The binder covers a patch on the DUF4829 domain-containing protein from Lachnospira eligens, made of several strands, an adjoining helix and nearby loops. Aromatic and polar side chains share this surface with a short acidic stretch. All structures and outcomes here are computational predictions, not experimental measurements.

Target sequence: MEDAVKVIKRKFKHMKGFELHKVYFVDDEFSESTLQAVNAKGKKQGWTEKFTQVVYFQTDFQTPIKESDINNPEWEANTEYIHYGWTLARSDGGKWRIISEGY

Starting binder sequence: SDSSSSEEKKKKMEEFHRKLTSNGEFLHFLKIKDDKELVKSASKIYSEMLKLYKEHKKNPSDAAIKEFEKLEKKFLKLKKEFDKKQAKAQ

Modelled complex:
């Protein structure tokens, strides 16, 4: 959990003009089902890597005022996004990868 | 009490926060599961809940509380609909 959150915190530190406001942890109700779904999707796509962990959390963040500082076309400038979701997965000893984000 | 107090509105805000975190997890799970019909319905309700939460945070109101609770009931029905689909697939 904490290491996956550090991945997102580091992401925001490297994005000019973004402000990470809050991180929310969620009761882990769907993590096993989500892990199975991620691996089933990967197997169908011919993916050889098998994930062993999944984590979900949410953030509140502010985008920069300048649109030119936005490098994701789905984000709007000068906008606060709240309860923005992040699902990350990894294999044993592997790096956390972002599997799904947003609403 | 006879109308919602400032303390009651604060308590509802905390409750709504927890519901948004739980419902967001379910929505992400549905997306990964690729349940397109439930994703569409759940996403619409979640977006409306987010809008009401933002408005209530800025300007607390009994109307926003009531509407949020109505949306939460609809979202809960979608969770139950998913559970029924899984049971039928057995």
């Amino acid at each position: 959990m904490e290491d996956a959150v550090k991945v997102i915190k580091r992401k925001f530190k490297h994005m000019k003009g973004f402000e990470l406001h809050k991180v929310y942890f969620v009761d882990d109700e769907f993590s096993e089902s989500t892990l199975q779904a991620v691996n089933a999707k990967g197997k169908k796509q011919g993916w050889t890597e098998k994930f062993t962990q999944v984590v979900y959390f949410q953030t509140d963040f502010q985008t920069p005022i300048k649109e030119s500082d936005i490098n994701n076309p789905e984000w709007e400038a000068n906008t606060e996004y709240i309860h923005y979701g992040w699902t990350l997965a990894r294999s044993d000893g592997g790096k956390w990868r972002i599997i799904s984000e947003g609403y | 009490s006879d109308s919602s107090s400032s303390e009651e509105k604060k308590k509802k805000m905390e409750e709504f926060h927890r519901k948004l975190t739980s419902n967001g997890e379910f929505l992400h799970f549905l997306k990964i599961k690729d349940d397109k019909e439930l994703v569409k319905s759940a996403s619409k309700i979640y977006s409306e809940m987010l809008k009401l939460y933002k408005e209530h945070k800025k300007n607390p109101s009994d109307a926003a509380i009531k509407e949020f609770e109505k949306l939460e009931k609809k979202f809960l029905k979608l969770k139950k609909e998913f559970d029924k689909k899984q049971a039928k697939a057995q």

The 90-residue minibinder lays helix 1 across the strands, while helix 2 meets the target's Ile82, His83 and Tyr103. Each variant is built from, and compared with, the current lead, initially the starting design. Changes always refer to the binder.

## Variant 1: position 22

What does S22P do in helix 1?

Result: It ranks far lower. Binder Ser22 only grazes target Glu29, whereas the proline rests against target Tyr56 in a different binding pose. Proline lacks the backbone NH that a helix needs, so it may distort this stretch.

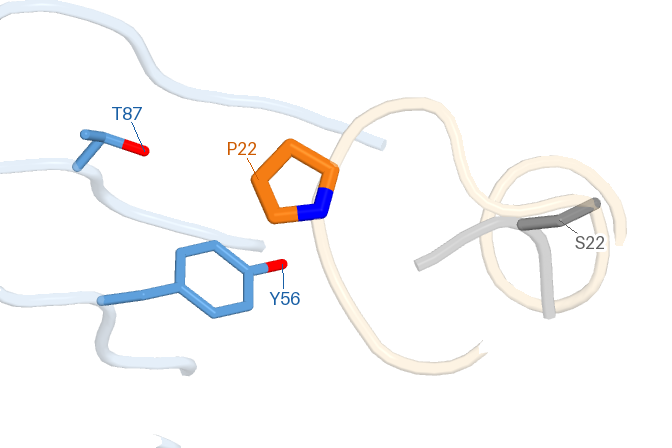
S22P near target Tyr56 and Thr87, with the old binder laid onto the new pose; the old side chain is gray, the new one orange and target residues blue. Dashes in these pictures mark polar contacts in a single prediction; a bond that most other predictions lack is treated as absent in the text.

## Variant 2: position 27

How does L27F fare in helix 1?

Result: The calculation strongly disfavors it. Both side chains lie against target Tyr103, but with the ring, binder Glu25 loses its hydrogen bond to the backbone of target Phe30. The extra bulk may shift the helix.

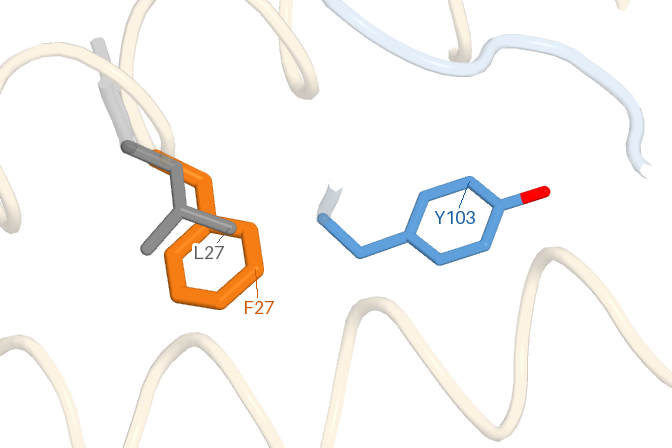
L27F beside target Tyr103.

## Variant 3: position 26

What follows from F26L, one residue earlier?

Result: It is predicted to diminish binding. Leucine keeps the contact with target Phe30, so the contacts alone do not explain the drop. A ring may simply pair better with another ring.

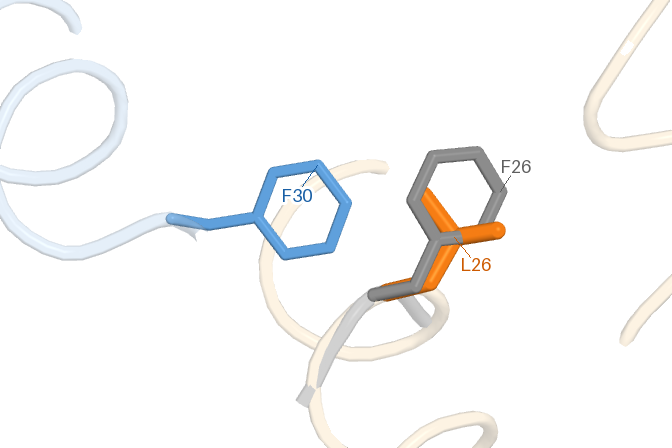
F26L beside target Phe30.

## Variant 4: position 50

What happens with L50F in helix 2?

Result: The variant falls far below the current lead. Binder Leu50 nestles among target Ile82, His83 and Tyr103. Phenylalanine loses His83, and binder Tyr46 gives up its hydrogen bond to target Gln58, suggesting that the ring fits this space poorly.

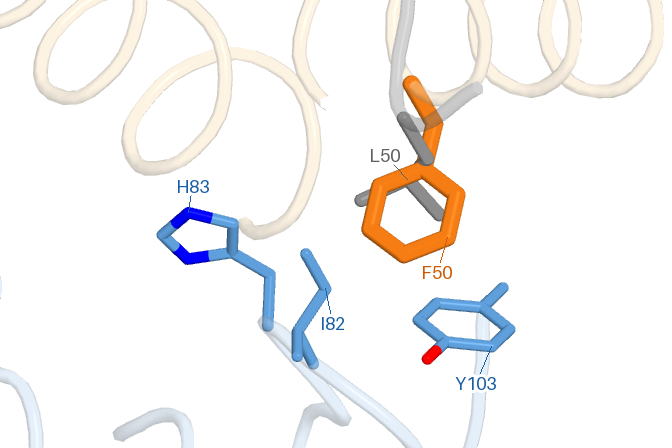
L50F with target Ile82, His83 and Tyr103.

## Variant 5: positions 24, 25 and 33

How do G24A, E25R and K33F act together in helix 1?

Result: Predicted binding is greatly diminished. Binder Arg25 replaces a like-charge encounter with a salt bridge to target Asp28, yet positions 24 and 25 both lose their backbone hydrogen bonds to target Tyr56. Binder Phe33 also drops the lysine's contact with target Ala37. The alanine's methyl may hinder a close approach, but no change is isolated here.

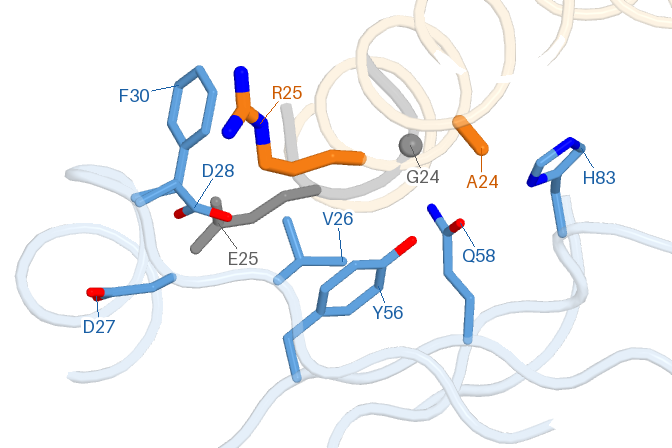
E25R and G24A near target Val26, Asp28, Phe30 and Tyr56.

## Variant 6: position 22

What is the effect of S22F?

Result: The ranking stays about level, and the current lead is kept. Phenylalanine trades the serine's glancing contact with target Glu29 for packing against target Val26. Since so large a residue fits, proline's problem is probably its backbone.

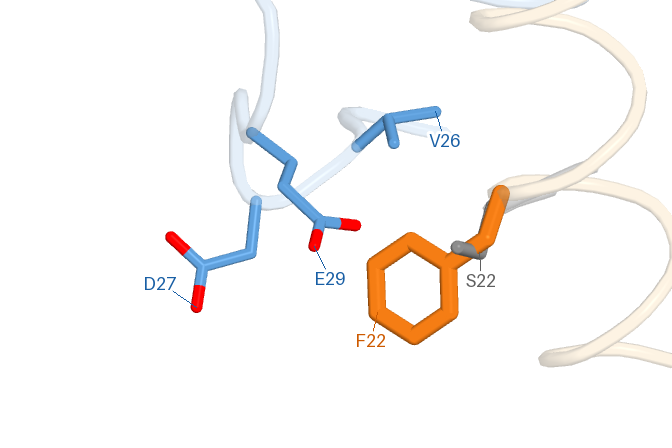
S22F near target Val26, Asp27 and Glu29.

## Variant 7: position 27

How does L27I compare?

Result: The calculation shows no real preference, so leucine stays. Isoleucine only brushes target Tyr103, where leucine sits firmly. Alongside L27F, this suggests that avoiding bulk matters more here than close packing.

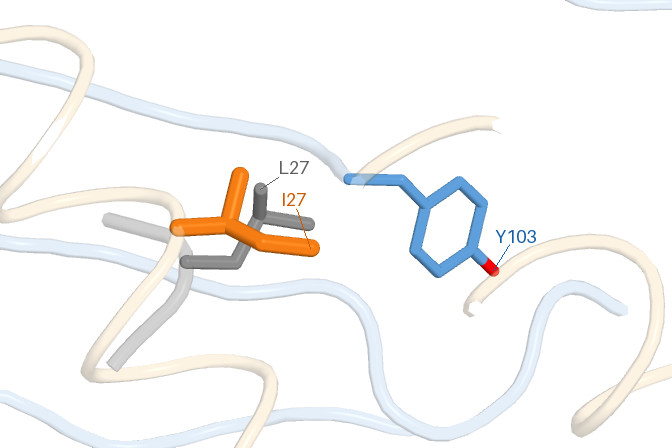
L27I beside target Tyr103.

## Variant 8: positions 25, 28 and 53

What comes of combining E25M and H28D in helix 1 with Y53L in helix 2?

Result: The combination ranks far lower. It cannot be placed reliably on the target, so its contacts are unknown. In the current lead, binder Glu25 and His28 hydrogen-bond to target Tyr56 and Thr87 respectively, and binder Tyr53 covers target Ile82 and His83. An aspartate may be costly in the histidine's enclosed site, though that is only an inference.

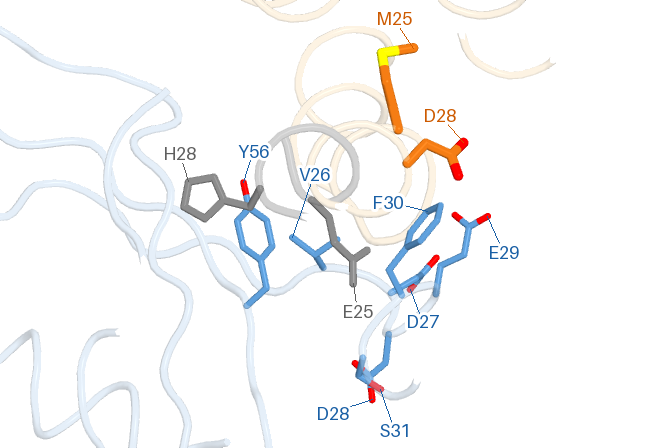
H28D and E25M, with the variant laid onto the earlier design's pose, near target Val26, Asp28, Phe30 and Tyr56.

## Variant 9: positions 46, 53 and 54

How does helix 2 respond to Y46M, Y53D and K54R?

Result: The set is heavily disfavored by the calculation. Binder Met46 loses the tyrosine's hydrogen bond to target Gln58 and its packing on Tyr103. Binder Asp53 keeps target Ile82 but not His83, and binder Arg54 lacks the lysine's bond to the target Glu80 backbone. Any of these losses could contribute.

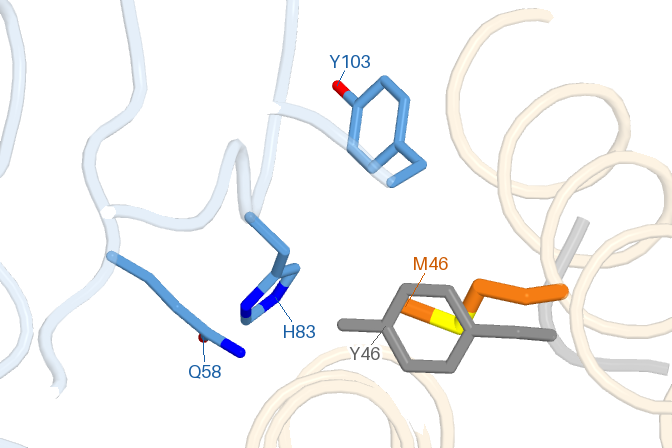
Y46M with target Gln58, His83 and Tyr103.

## Variant 10: positions 24, 31 and 53

Where do G24T, K31L and Y53H place the design?

Result: Far below the current lead, and without a dependable model of the complex. Threonine adds bulk where binder Gly24 hydrogen-bonds to target Tyr56, and leucine cannot reproduce the bond from binder Lys31 to the target Tyr103 backbone. Histidine also shrinks the ring that covered target Ile82 and His83. These possible causes cannot be separated.

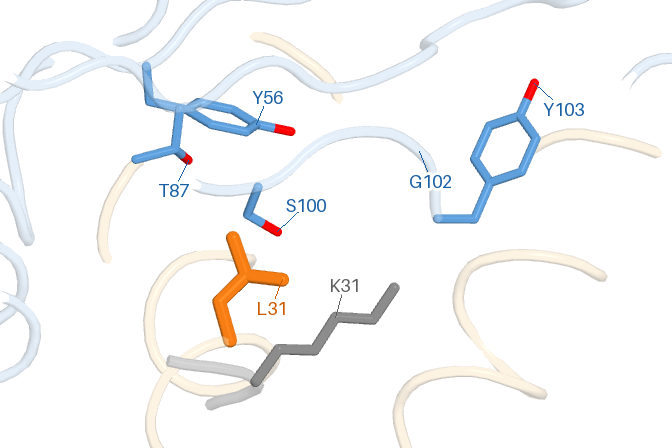
K31L, with the variant laid onto the earlier design's pose, near target Ser100, Gly102 and Tyr103.

## Variant 11: positions 17, 25 and 28

What do H17D, E25M and H28Q do in helix 1?

Result: Together they are predicted to boost binding, and this variant becomes the current lead. Binder Asp17 keeps the hydrogen bond to target His83 but leaves Tyr24. Binder Met25 retains the packing on target Val26, Phe30 and Tyr56 and the backbone bond to Tyr56, without holding a negative charge beside target Asp28 and Glu29. Binder Gln28 packs less widely than histidine but hydrogen-bonds to target Ser100 as well as Thr87.

Relieved repulsion and better polar pairing are both plausible, and the credit belongs to the set. E25M also appears in variant 8, so its company evidently matters.

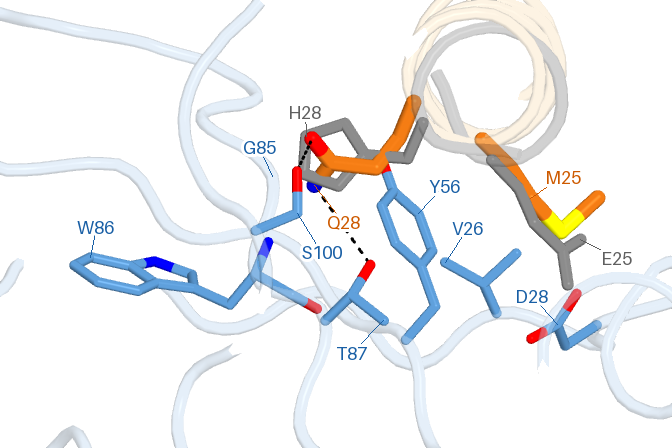
E25M and H28Q with target Val26, Asp28, Tyr56, Thr87 and Ser100.

## Variant 12: position 17

How does D17M fare on this background?

Result: It ranks lower. Methionine lies against target Tyr24 and His83 but gives up the aspartate's hydrogen bond to His83. That bond, which the original histidine also makes, appears to be worth more than added packing.

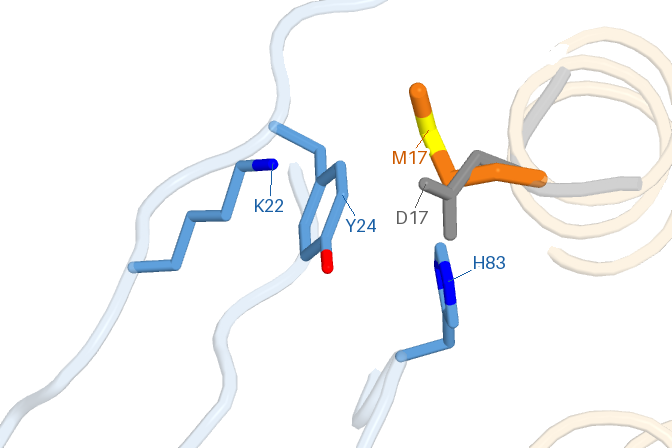
D17M near target Lys22, Tyr24 and His83.

## Variant 13: position 28

What does Q28L do over the target's strands?

Result: Binding is predicted to diminish sharply. Leucine contacts target Phe30 and Tyr56 but cannot replace the glutamine's hydrogen bonds to target Thr87 and Ser100. Binder Met25 also loses its backbone bond to Tyr56. The target's hydroxyl groups seem to need a polar partner.

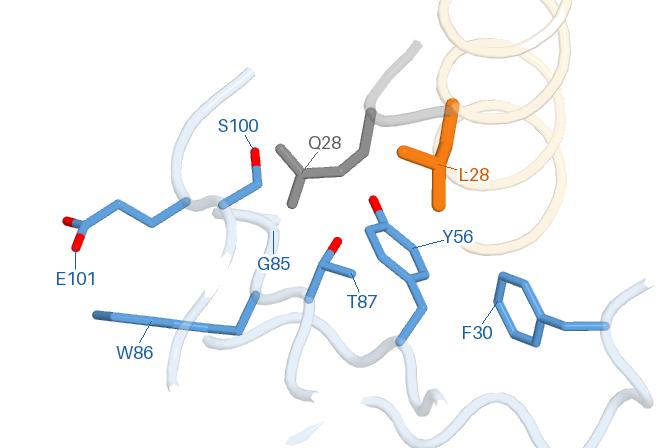
Q28L among target Phe30, Tyr56, Thr87 and Ser100.

## Variant 14: positions 28, 57 and 80

What about Q28N in helix 1, K57D in helix 2 and K80A in helix 3?

Result: The ranking is essentially unchanged, and none is carried forward. Binder Asn28, though shorter than glutamine, still hydrogen-bonds to target Thr87 and Ser100, which fits a preference for an amide. Binder positions 57 and 80 make no lasting target contact before or after.

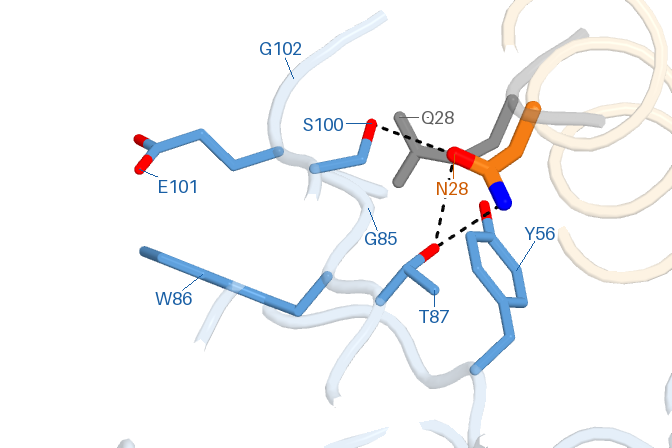
Q28N with target Tyr56, Thr87 and Ser100.

## Variant 15: position 33

What does K33F do by itself?

Result: The calculation disfavors it. The lysine now only skims target Ala37, and phenylalanine finds no stable partner. Packing is also lost elsewhere, including binder Gln28 against target Ser100, but the contacts leave the cause unclear.

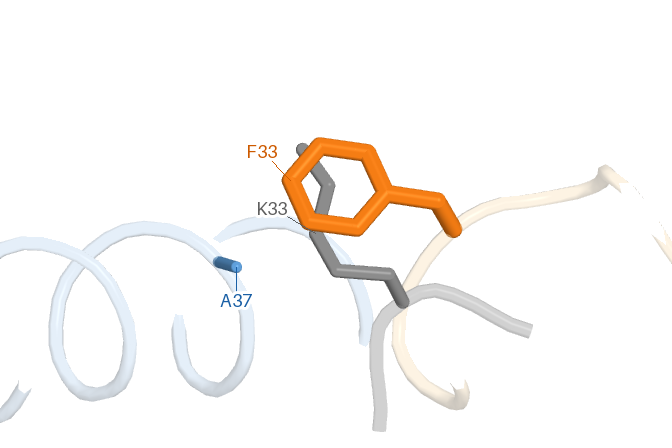
K33F near target Ala37.

## Variant 16: position 26

How does F26N affect helix 1?

Result: This variant ranks below the current lead. The small, polar asparagine loses touch with target Phe30, which the binder's phenylalanine packs against. With leucine also ranking lower, an aromatic partner seems preferred.

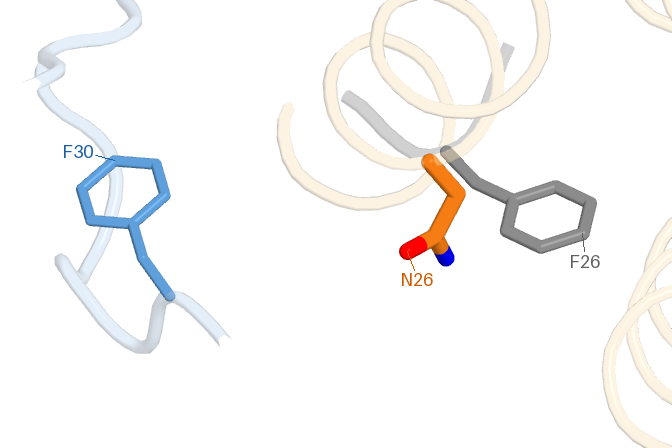
F26N near target Phe30.

## Variant 17: position 20

What follows from L20F in helix 1?

Result: Predicted binding barely moves, so leucine remains. Both side chains rest on target His83. The phenylalanine's backbone gains a hydrogen bond to target Gln58, but binder Thr21 stops packing on Gln58 and binder Met25 leaves target Val26, so the effects may cancel.

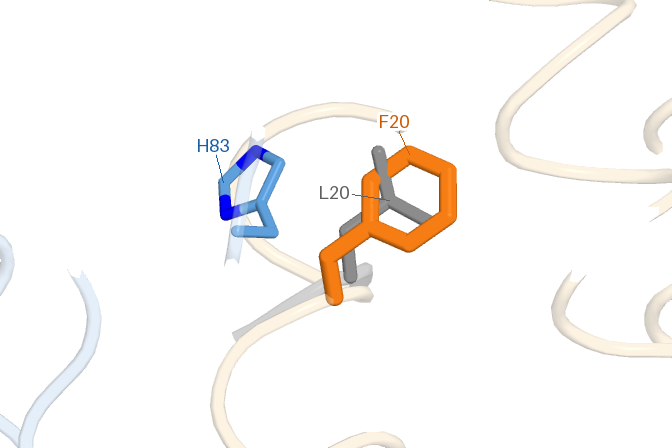
L20F beside target His83.

## Variant 18: positions 17, 20 and 46

How do D17A and L20K in helix 1 combine with Y46F in helix 2?

Result: They rank far lower. Binder Ala17 loses the hydrogen bond to target His83, while binder Lys20 still lies on His83 and adds a backbone bond to target Gln58. Binder Phe46 keeps the contact with target Tyr103, but binder Phe26 and Phe29 both leave target Phe30. The loss at position 17 echoes D17M, although the other changes may contribute.

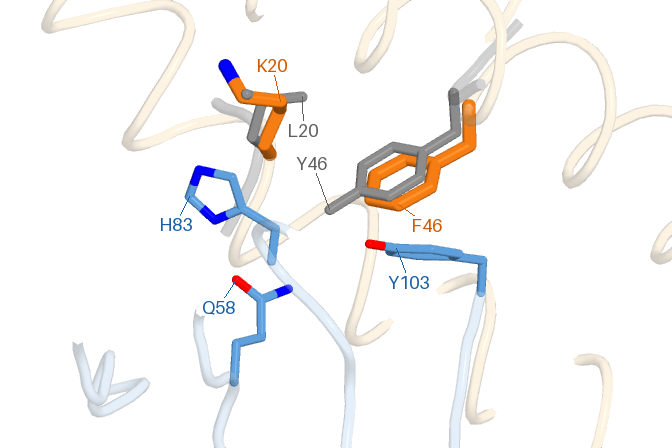
L20K and Y46F with target Gln58, His83 and Tyr103.

## Variant 19: position 43

What is the effect of S43R in helix 2?

Result: The calculation favors it, making it the current lead. Serine scarcely reaches target Tyr103, whereas the long arginine hydrogen-bonds to its backbone. Tyr103 ends the chain as modelled, so a positive side chain may suit the terminal carboxylate. Binder Gln28 also gains packing on target Thr87 and a bond to the Ser100 backbone.

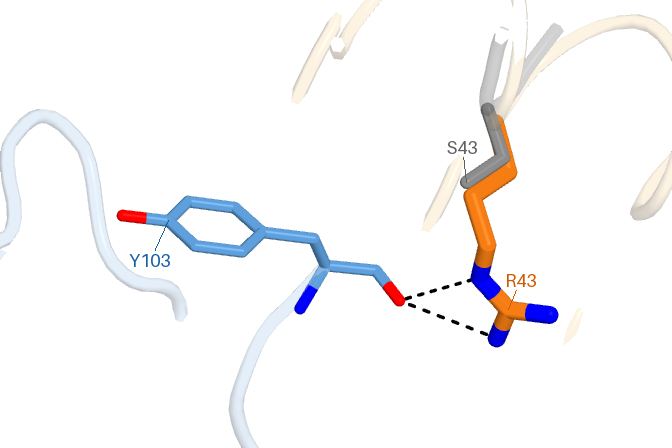
S43R beside target Tyr103.

## What this target wants

Variant 19 is the best design overall. It carries H17D, E25M, H28Q and S43R, ranks far higher than the start, and has a confidently predicted interface.

Final binder sequence: SDSSSSEEKKKKMEEFDRKLTSNGMFLQFLKIKDDKELVKSARKIYSEMLKLYKEHKKNPSDAAIKEFEKLEKKFLKLKKEFDKKQAKAQ

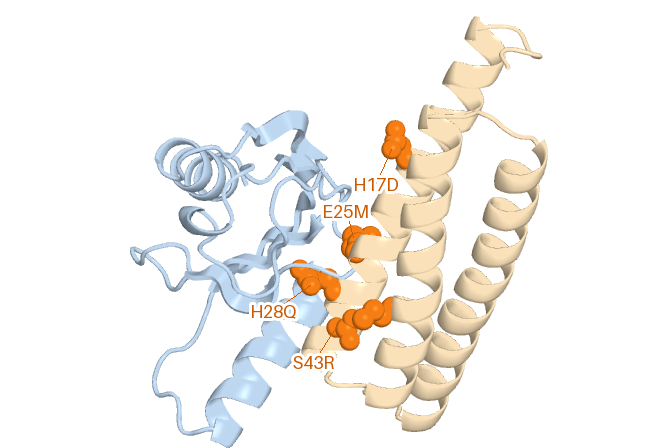
The whole final complex, with the target pale blue, the binder pale orange and side chains that differ from the start as orange spheres.

Along binder helix 1, the predictions favor a hydrogen-bonding residue at 17 for target His83, an aromatic ring at 26 for target Phe30, and an amide at 28 for target Thr87 and Ser100. Gly24 and an uncharged Met25 hold backbone bonds to target Tyr56, though neither position is tested alone. Position 27 accepts leucine or isoleucine, while 20 and 22 have room for phenylalanine. Binder Thr21, Phe29 and Ile32, never varied, add packing on target Val26, Phe30 and Thr87 respectively.

Around target Tyr103, the predictions favor keeping long, basic side chains that reach its backbone, Lys31 and Arg43, with Leu50 packing nearby. Binder Tyr46, Tyr53 and Lys54 complete helix 2's contact with target Tyr103, Ile82 and Glu80, but are changed only in combinations.

The calculations argue against proline at 22, phenylalanine at 27, 33 or 50, and nonpolar replacements at 17 or 28. On this surface, added hydrophobic bulk tends to be neutral or costly, and the favored designs pair well-fitted packing with hydrogen bonds to the target's polar groups.